# Nanobody mutations at the surface of GlpE

The target is the thiosulfate sulfurtransferase GlpE: MIRKQEITTFEFPEGAVIWDVRDTKAYTEAHVKGAVNRPIAEITSDSLTQVAADQPIYILCGGGSKAPRAAELLDGFDASREYVVLMGGTRAARDAGLPLEQGA

The starting nanobody, numbered sequentially along its chain: QVKLEESGGGLVQAGGSLRLSCAASGRTFSINGMGWFRQTPGKERELVAAIFWKYDFTHYADSVKGRFTISRDNAKSTVYLQMNSLKPEDTAVYYCAAKGLGRGFAYWGPGTQVTVSS

The predicted pose of the binder on its target:
Amino acid sequence: MIRKQEITTFEFPEGAVIWDVRDTKAYTEAHVKGAVNRPIAEITSDSLTQVAADQPIYILCGGGSKAPRAAELLDGFDASREYVVLMGGTRAARDAGLPLEQGA
Amino acid sequence: QVKLEESGGGLVQAGGSLRLSCAASGRTFSINGMGWFRQTPGKERELVAAIFWKYDFTHYADSVKGRFTISRDNAKSTVYLQMNSLKPEDTAVYYCAAKGLGRGFAYWGPGTQVTVSS
Repeated sequence: MIRKQEITTFEFPEGAVIWDVRDTKAYTEAHVKGAVNRPIAEITSDSLTQVAADQPIYILCGGGSKAPRAAELLDGFDASREYVVLMGGTRAARDAGLPLEQGA
Repeated sequence: QVKLEESGGGLVQAGGSLRLSCAASGRTFSINGMGWFRQTPGKERELVAAIFWKYDFTHYADSVKGRFTISRDNAKSTVYLQMNSLKPEDTAVYYCAAKGLGRGFAYWGPGTQVTVSS
């Protein structure tokens, strides 16, 4: 099954692959430090070619359904990989005072 | 325990339309999503469109957005792919696939050829 973890308890390991699947406008306004923008509407099987096969992909959004949707889609592309939904997303990260950044 | 059968493939002129159908039978209550993949010789299968019961969403490859529409018949375990404004680049074998309770698309149909002539 696809793993879920609260973003507020997630320790951000160095080199972690963290995808923010919100649209780019939302990402640019504020995003969790270390997250890379991969809007769900733009995700393809090619999105995975740049991620090492044994590297978990941590997926977050604003706190709603985009992250679990993206995880289901990616599982459809490559079921051998580990996907982890960071529950609570950017909203929970902001509320907990986790580092956020602006810009692309 | 799930069997998929595609229909609706064939030859069509560029700019034309086709509608593919995929009927699922067997233990269909376990299906959480269905999709269409396509494959040309020498290339890996690519996801064209998917519809997910789980989290209630659809997804389209960039190359088909605005031209293709995936839909399902809620009363039956059948999905459709309406293919409009077809291009020669859409020529491929189209496979229906289904996600069950486990990981990934676990069930696959035998495929149907779509050929778009210029």

All structures and outcomes here are computational predictions of the binding interface, not measurements.

## The CDR3 loop

Problem: What happens when the nanobody changes from G to D at position 104?

Solution: The mutation is predicted to be deleterious. G104 makes a backbone hydrogen bond to the target's D75, whereas D104 loses it and rests against target G76 and A79. The nanobody's R103 also loses some packing. A side chain here may displace the loop, and a negative one probably sits poorly beside D75.

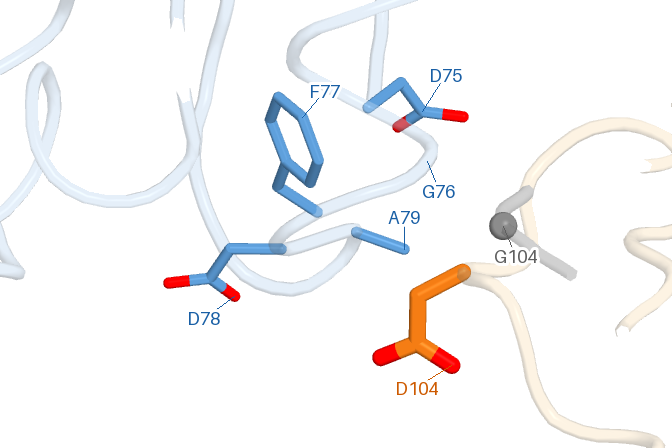
G to D at position 104 near target D75, G76 and A79, with the old side chain gray, the new one orange and target residues blue. The close-ups each come from a single predicted structure, whose polar contacts are dashed; a bond that most other predictions lack is treated as absent in the text.

## CDR2 and the target's helices

Problem: How does L fare in place of F at position 52?

Solution: The mutant is predicted to bind much more weakly than the starting design. F52 lies against target E72 and L73, but leucine reaches only E72. The nanobody's Y55 and D56 each lose a hydrogen bond too, suggesting that the ring helps seat the whole loop.

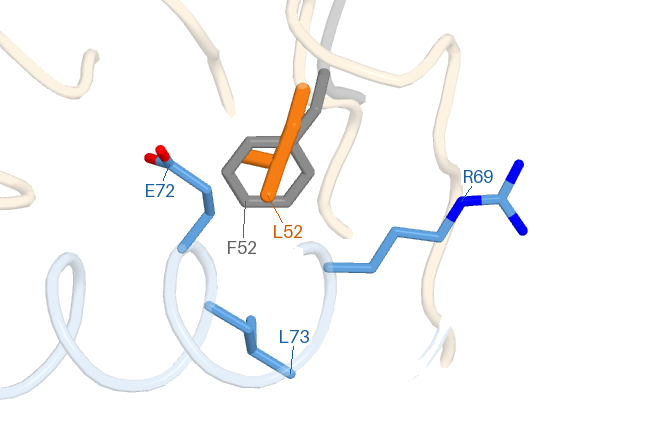
F to L at position 52, with target R69, E72 and L73.

Problem: And F to I at position 52?

Solution: This mutant also ranks far lower. Isoleucine keeps the contact with target E72 and misses L73, and the same two hydrogen bonds disappear. Hydrophobicity alone seems insufficient without the reach and flat face of phenylalanine.

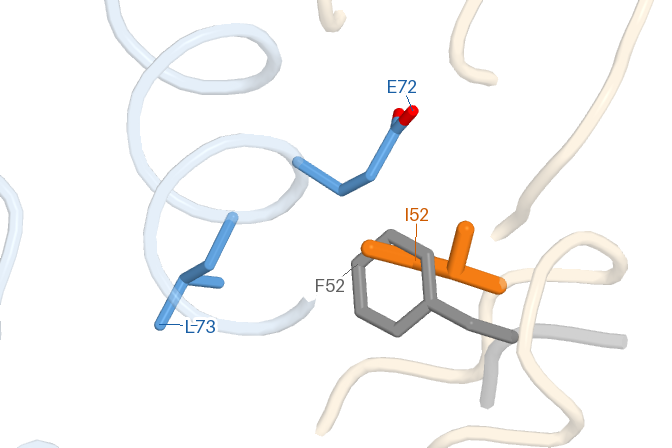
F to I at position 52, beside target E72 and L73.

Problem: What does H to L at position 59 do?

Solution: It brings a large predicted loss. H59 packs against target L73 and hydrogen bonds to the backbone of target I43. The mutant has no reliable binding pose, so its contacts are uncertain, but a leucine side chain cannot supply that hydrogen bond.

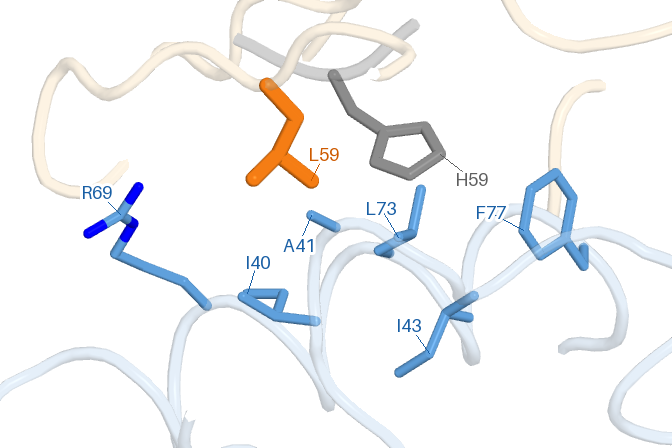
H to L at position 59, with target I40, A41, I43, L73 and F77.

Problem: What is the effect of F to N at position 57?

Solution: Binding is predicted to be far worse. F57 rests on target R69 and E72, whose long side chains offer carbon surface despite their charged tips. Small, polar asparagine probably covers too little of it, and the complex cannot be modelled with confidence.

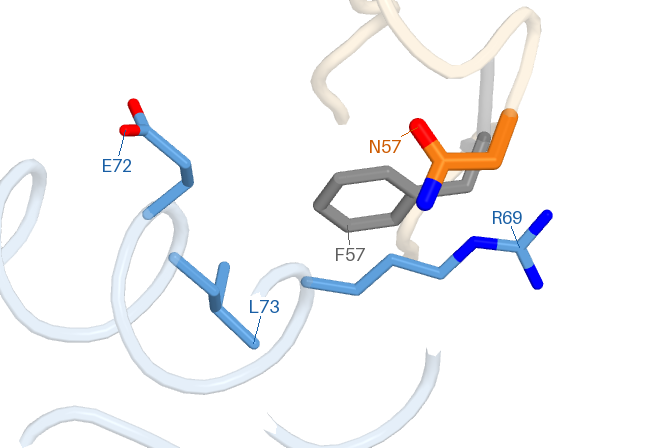
F to N at position 57, overlaid on the earlier design's pose, with target R69, E72 and L73.

Problem: How does Y to F at position 55 compare?

Solution: It is predicted to be neutral, so the starting design stays. Y55 hydrogen bonds to target K4, packs against P68, R69 and E72, and makes a backbone hydrogen bond to R69. F55 gives up the K4 bond and the R69 packing but keeps the rest. Elsewhere, the nanobody's K54 and H59 each lose a polar contact, while its F57 gains one with target I40. The ring appears to matter more than the hydroxyl.

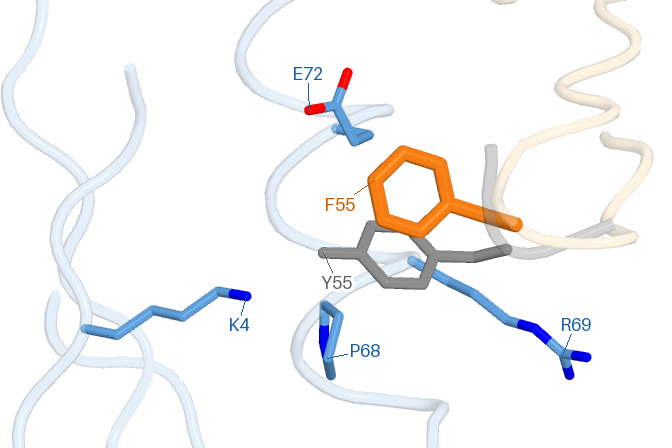
Y to F at position 55, among target K4, P68, R69 and E72.

## CDR3 near the target's D75 and G76

Problem: What follows from F to L at position 105?

Solution: The mutation is predicted to be strongly deleterious, and no trustworthy pose emerges. F105 lies on target G76. Glycine leaves the helix backbone exposed, and a flat ring plausibly covers that surface better than branched leucine can.

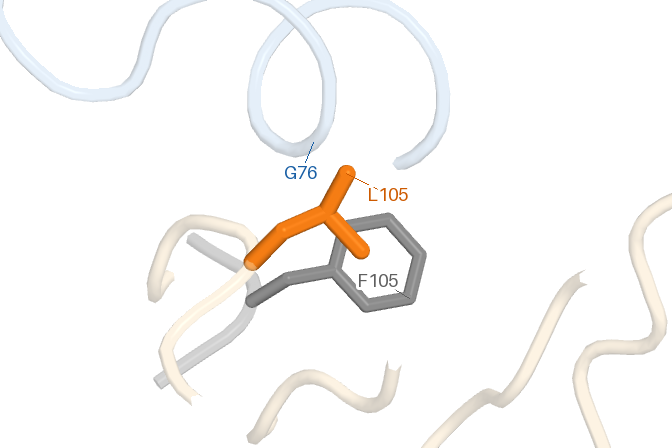
F to L at position 105, beside target G76.

Problem: How does G to V at position 104 turn out?

Solution: The mutant ranks far lower, with no dependable pose to show whether the backbone bond to target D75 survives. Since both charged aspartate and uncharged valine fare poorly, the loop probably needs glycine's small size or backbone freedom.

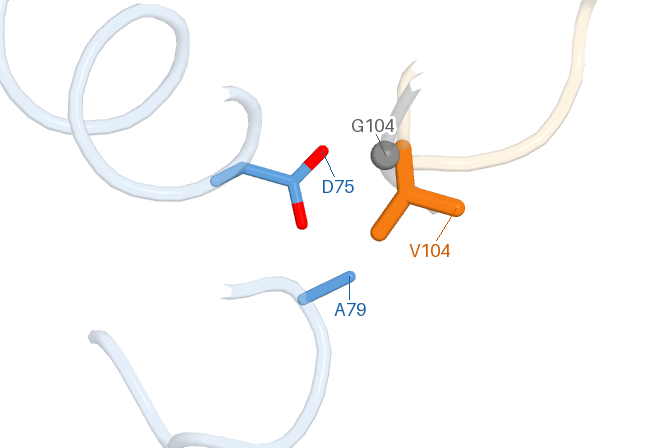
G to V at position 104, overlaid on the earlier design's pose, with target D75 and A79.

## CDR2 around the target's R69

Problem: What does the prediction say about F to H at position 57?

Solution: It points to much weaker binding, and the nanobody's placement becomes uncertain. Histidine is aromatic, but its smaller, more polar ring may be a poor substitute for phenylalanine against target R69 and E72.

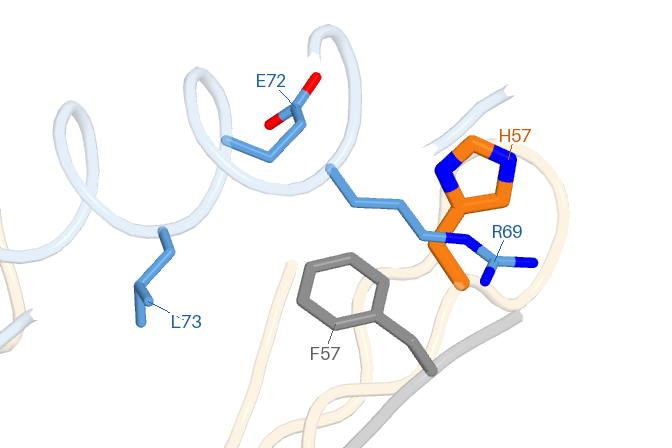
F to H at position 57, with target R69, E72 and L73.

Problem: What about F to Y at position 57?

Solution: This mutant is predicted to bind more tightly and becomes the best design so far. Y57 keeps the packing on target R69 and trades E72 for I40. The nanobody's H59 gains contact with target A41 and its K99 with D75 and G76, while its K54 loses a salt bridge to E72 and its R103 loses some packing.

Tyrosine preserves the six-membered ring and extends it, which may improve the fit. The I40 contact cannot be the whole explanation, since F57 makes it in some mutants that do not improve.

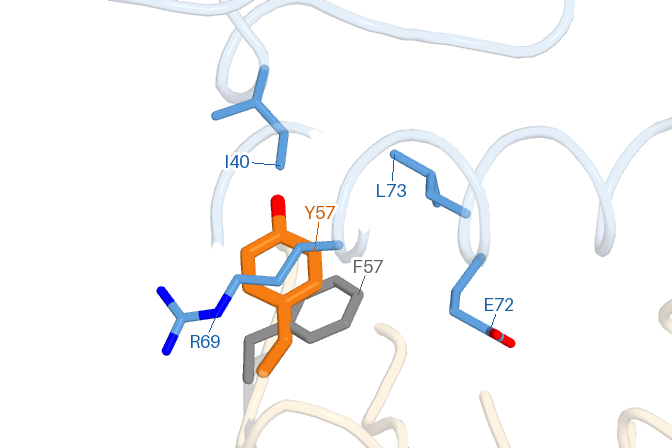
F to Y at position 57, with target I40, R69, E72 and L73.

Problem: With Y57 carried forward, what does Y to D at position 55 do?

Solution: The result is a large predicted loss, without a credible pose. Aspartate removes the ring that covers target P68, R69 and E72, and could bring a negative charge close to E72. Because phenylalanine is tolerated, losing the ring is a likelier cause than losing the hydroxyl.

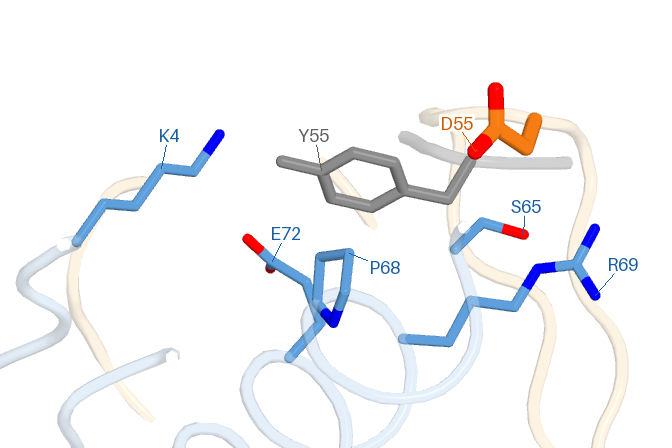
Y to D at position 55, overlaid on the earlier design's pose, with target K4, S65, P68, R69 and E72.

## CDR3 and CDR2 side chains

Problem: How does G to I at position 100, in CDR3, affect the design?

Solution: It is predicted to be beneficial, so I100 joins Y57 in the best design so far. Neither glycine nor isoleucine touches the target consistently, and the contacts do not explain the gain. Isoleucine might restrict the loop to a useful shape, though that is conjecture.

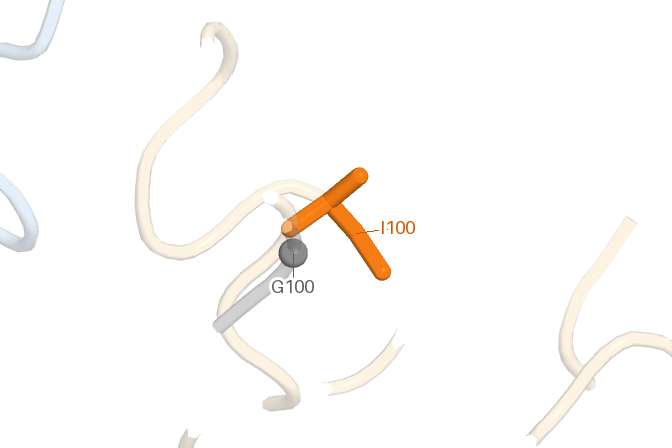
G to I at position 100, with no target residue close enough to draw.

Problem: Back in CDR2, what comes of K to F at position 54?

Solution: The mutant ranks lower than the best design so far. Both side chains pack against target E72, and the lysine's salt bridge is already absent, so the contacts offer no clear reason. A positive charge may still suit this acidic neighbor better than a nonpolar ring.

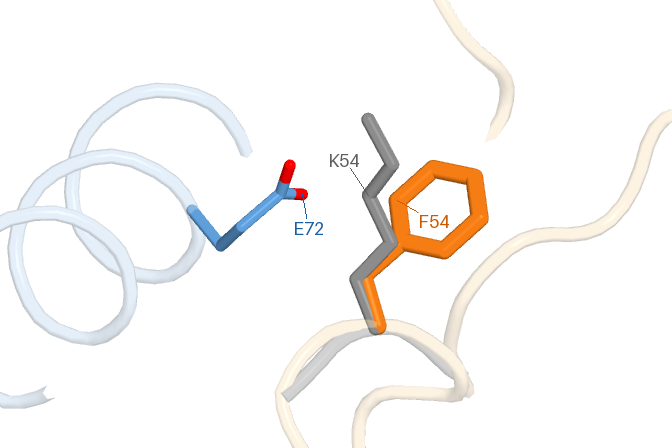
K to F at position 54, beside target E72.

Problem: How does F to S at position 52 fare?

Solution: It is predicted to bind far worse, and its position on the target is unresolved. Serine is likely too small to span target E72 and L73. As with leucine and isoleucine, the result suggests a need for a large aromatic side chain.

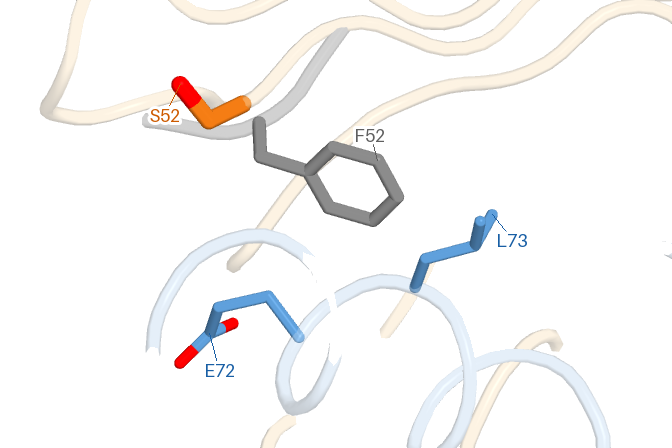
F to S at position 52, overlaid on the earlier design's pose, with target E72 and L73.

Problem: What is the outcome of K to A at position 99, in CDR3?

Solution: It is a predicted gain, and the best design so far now carries A99 alongside Y57 and I100. K99 forms salt bridges with target E72 and D75 and packs against D75 and G76, while A99 makes no lasting contact. The nanobody's G102 gains a backbone hydrogen bond to D75, and its F37 and K54 lose their packing on target F77 and E72, respectively.

Removing lysine may let the loop settle differently against the helix. Salt bridges can also be worth less than they look, because charged groups must shed water to form them.

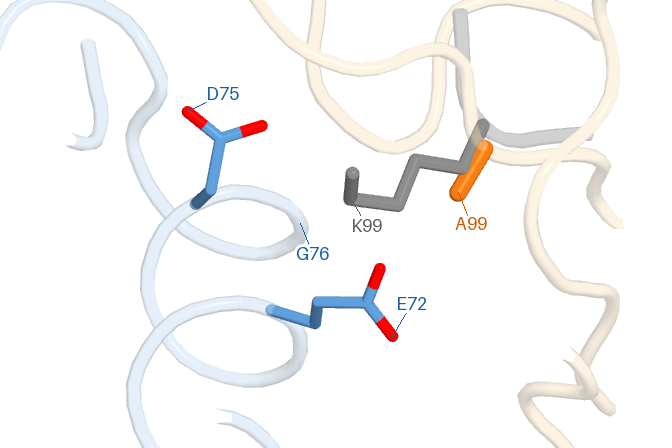
K to A at position 99, with target E72, D75 and G76.

Problem: What happens with Y to I at position 57, in CDR2?

Solution: The mutation is predicted to be highly deleterious and leaves no convincing pose. Y57 packs against target I40 and R69, and branched isoleucine presumably cannot reproduce that broad contact. Of the residues tried here, only those with a six-membered aromatic ring fare well.

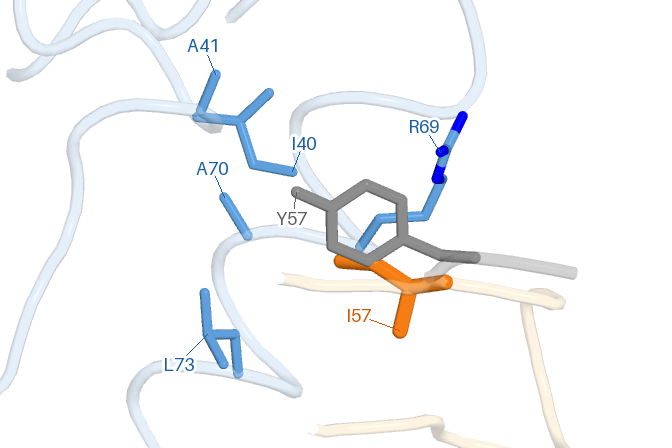
Y to I at position 57, with target I40, A41, R69 and L73.

## The whole interface

The best design overall combines F to Y at position 57, G to I at position 100 and K to A at position 99. It ranks far higher than the starting nanobody, and its interface is predicted with confidence.

Its sequence is: QVKLEESGGGLVQAGGSLRLSCAASGRTFSINGMGWFRQTPGKERELVAAIFWKYDYTHYADSVKGRFTISRDNAKSTVYLQMNSLKPEDTAVYYCAAAILGRGFAYWGPGTQVTVSS

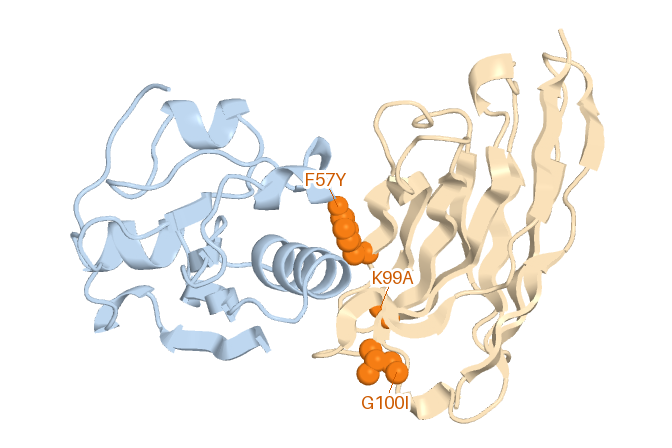
The final complex, with the target pale blue, the nanobody pale orange and side chains that differ from the start as orange spheres.

Against GlpE, the predictions favor aromatic rings laid along the helical surface from P68 to F77. The nanobody's F52 covers target E72 and L73, Y57 covers I40 and R69, and F105 covers G76. Position 55 accepts Y or F over target P68 and E72, while position 57 prefers Y to F.

Hydrogen bonds surround this packing. The nanobody's H59 bonds to the backbone of target I43, and the backbones of its Y55 and D56 bond to target R69. In CDR3, the backbones of G102 and F105 bond to target D75 and G76. Framework residues L47, on target F77, and K65, bonded to the backbone of target A41, also take part, though neither is tested by mutation.

The predictions also favor A at position 99, I at 100 and G at 104, and prefer K to F at 54. They argue against replacing the large rings with aliphatic or smaller polar side chains, or putting leucine in place of H59. Although the target presents acidic E72 and D75, keeping a lysine at position 99 to pair with them is not favored.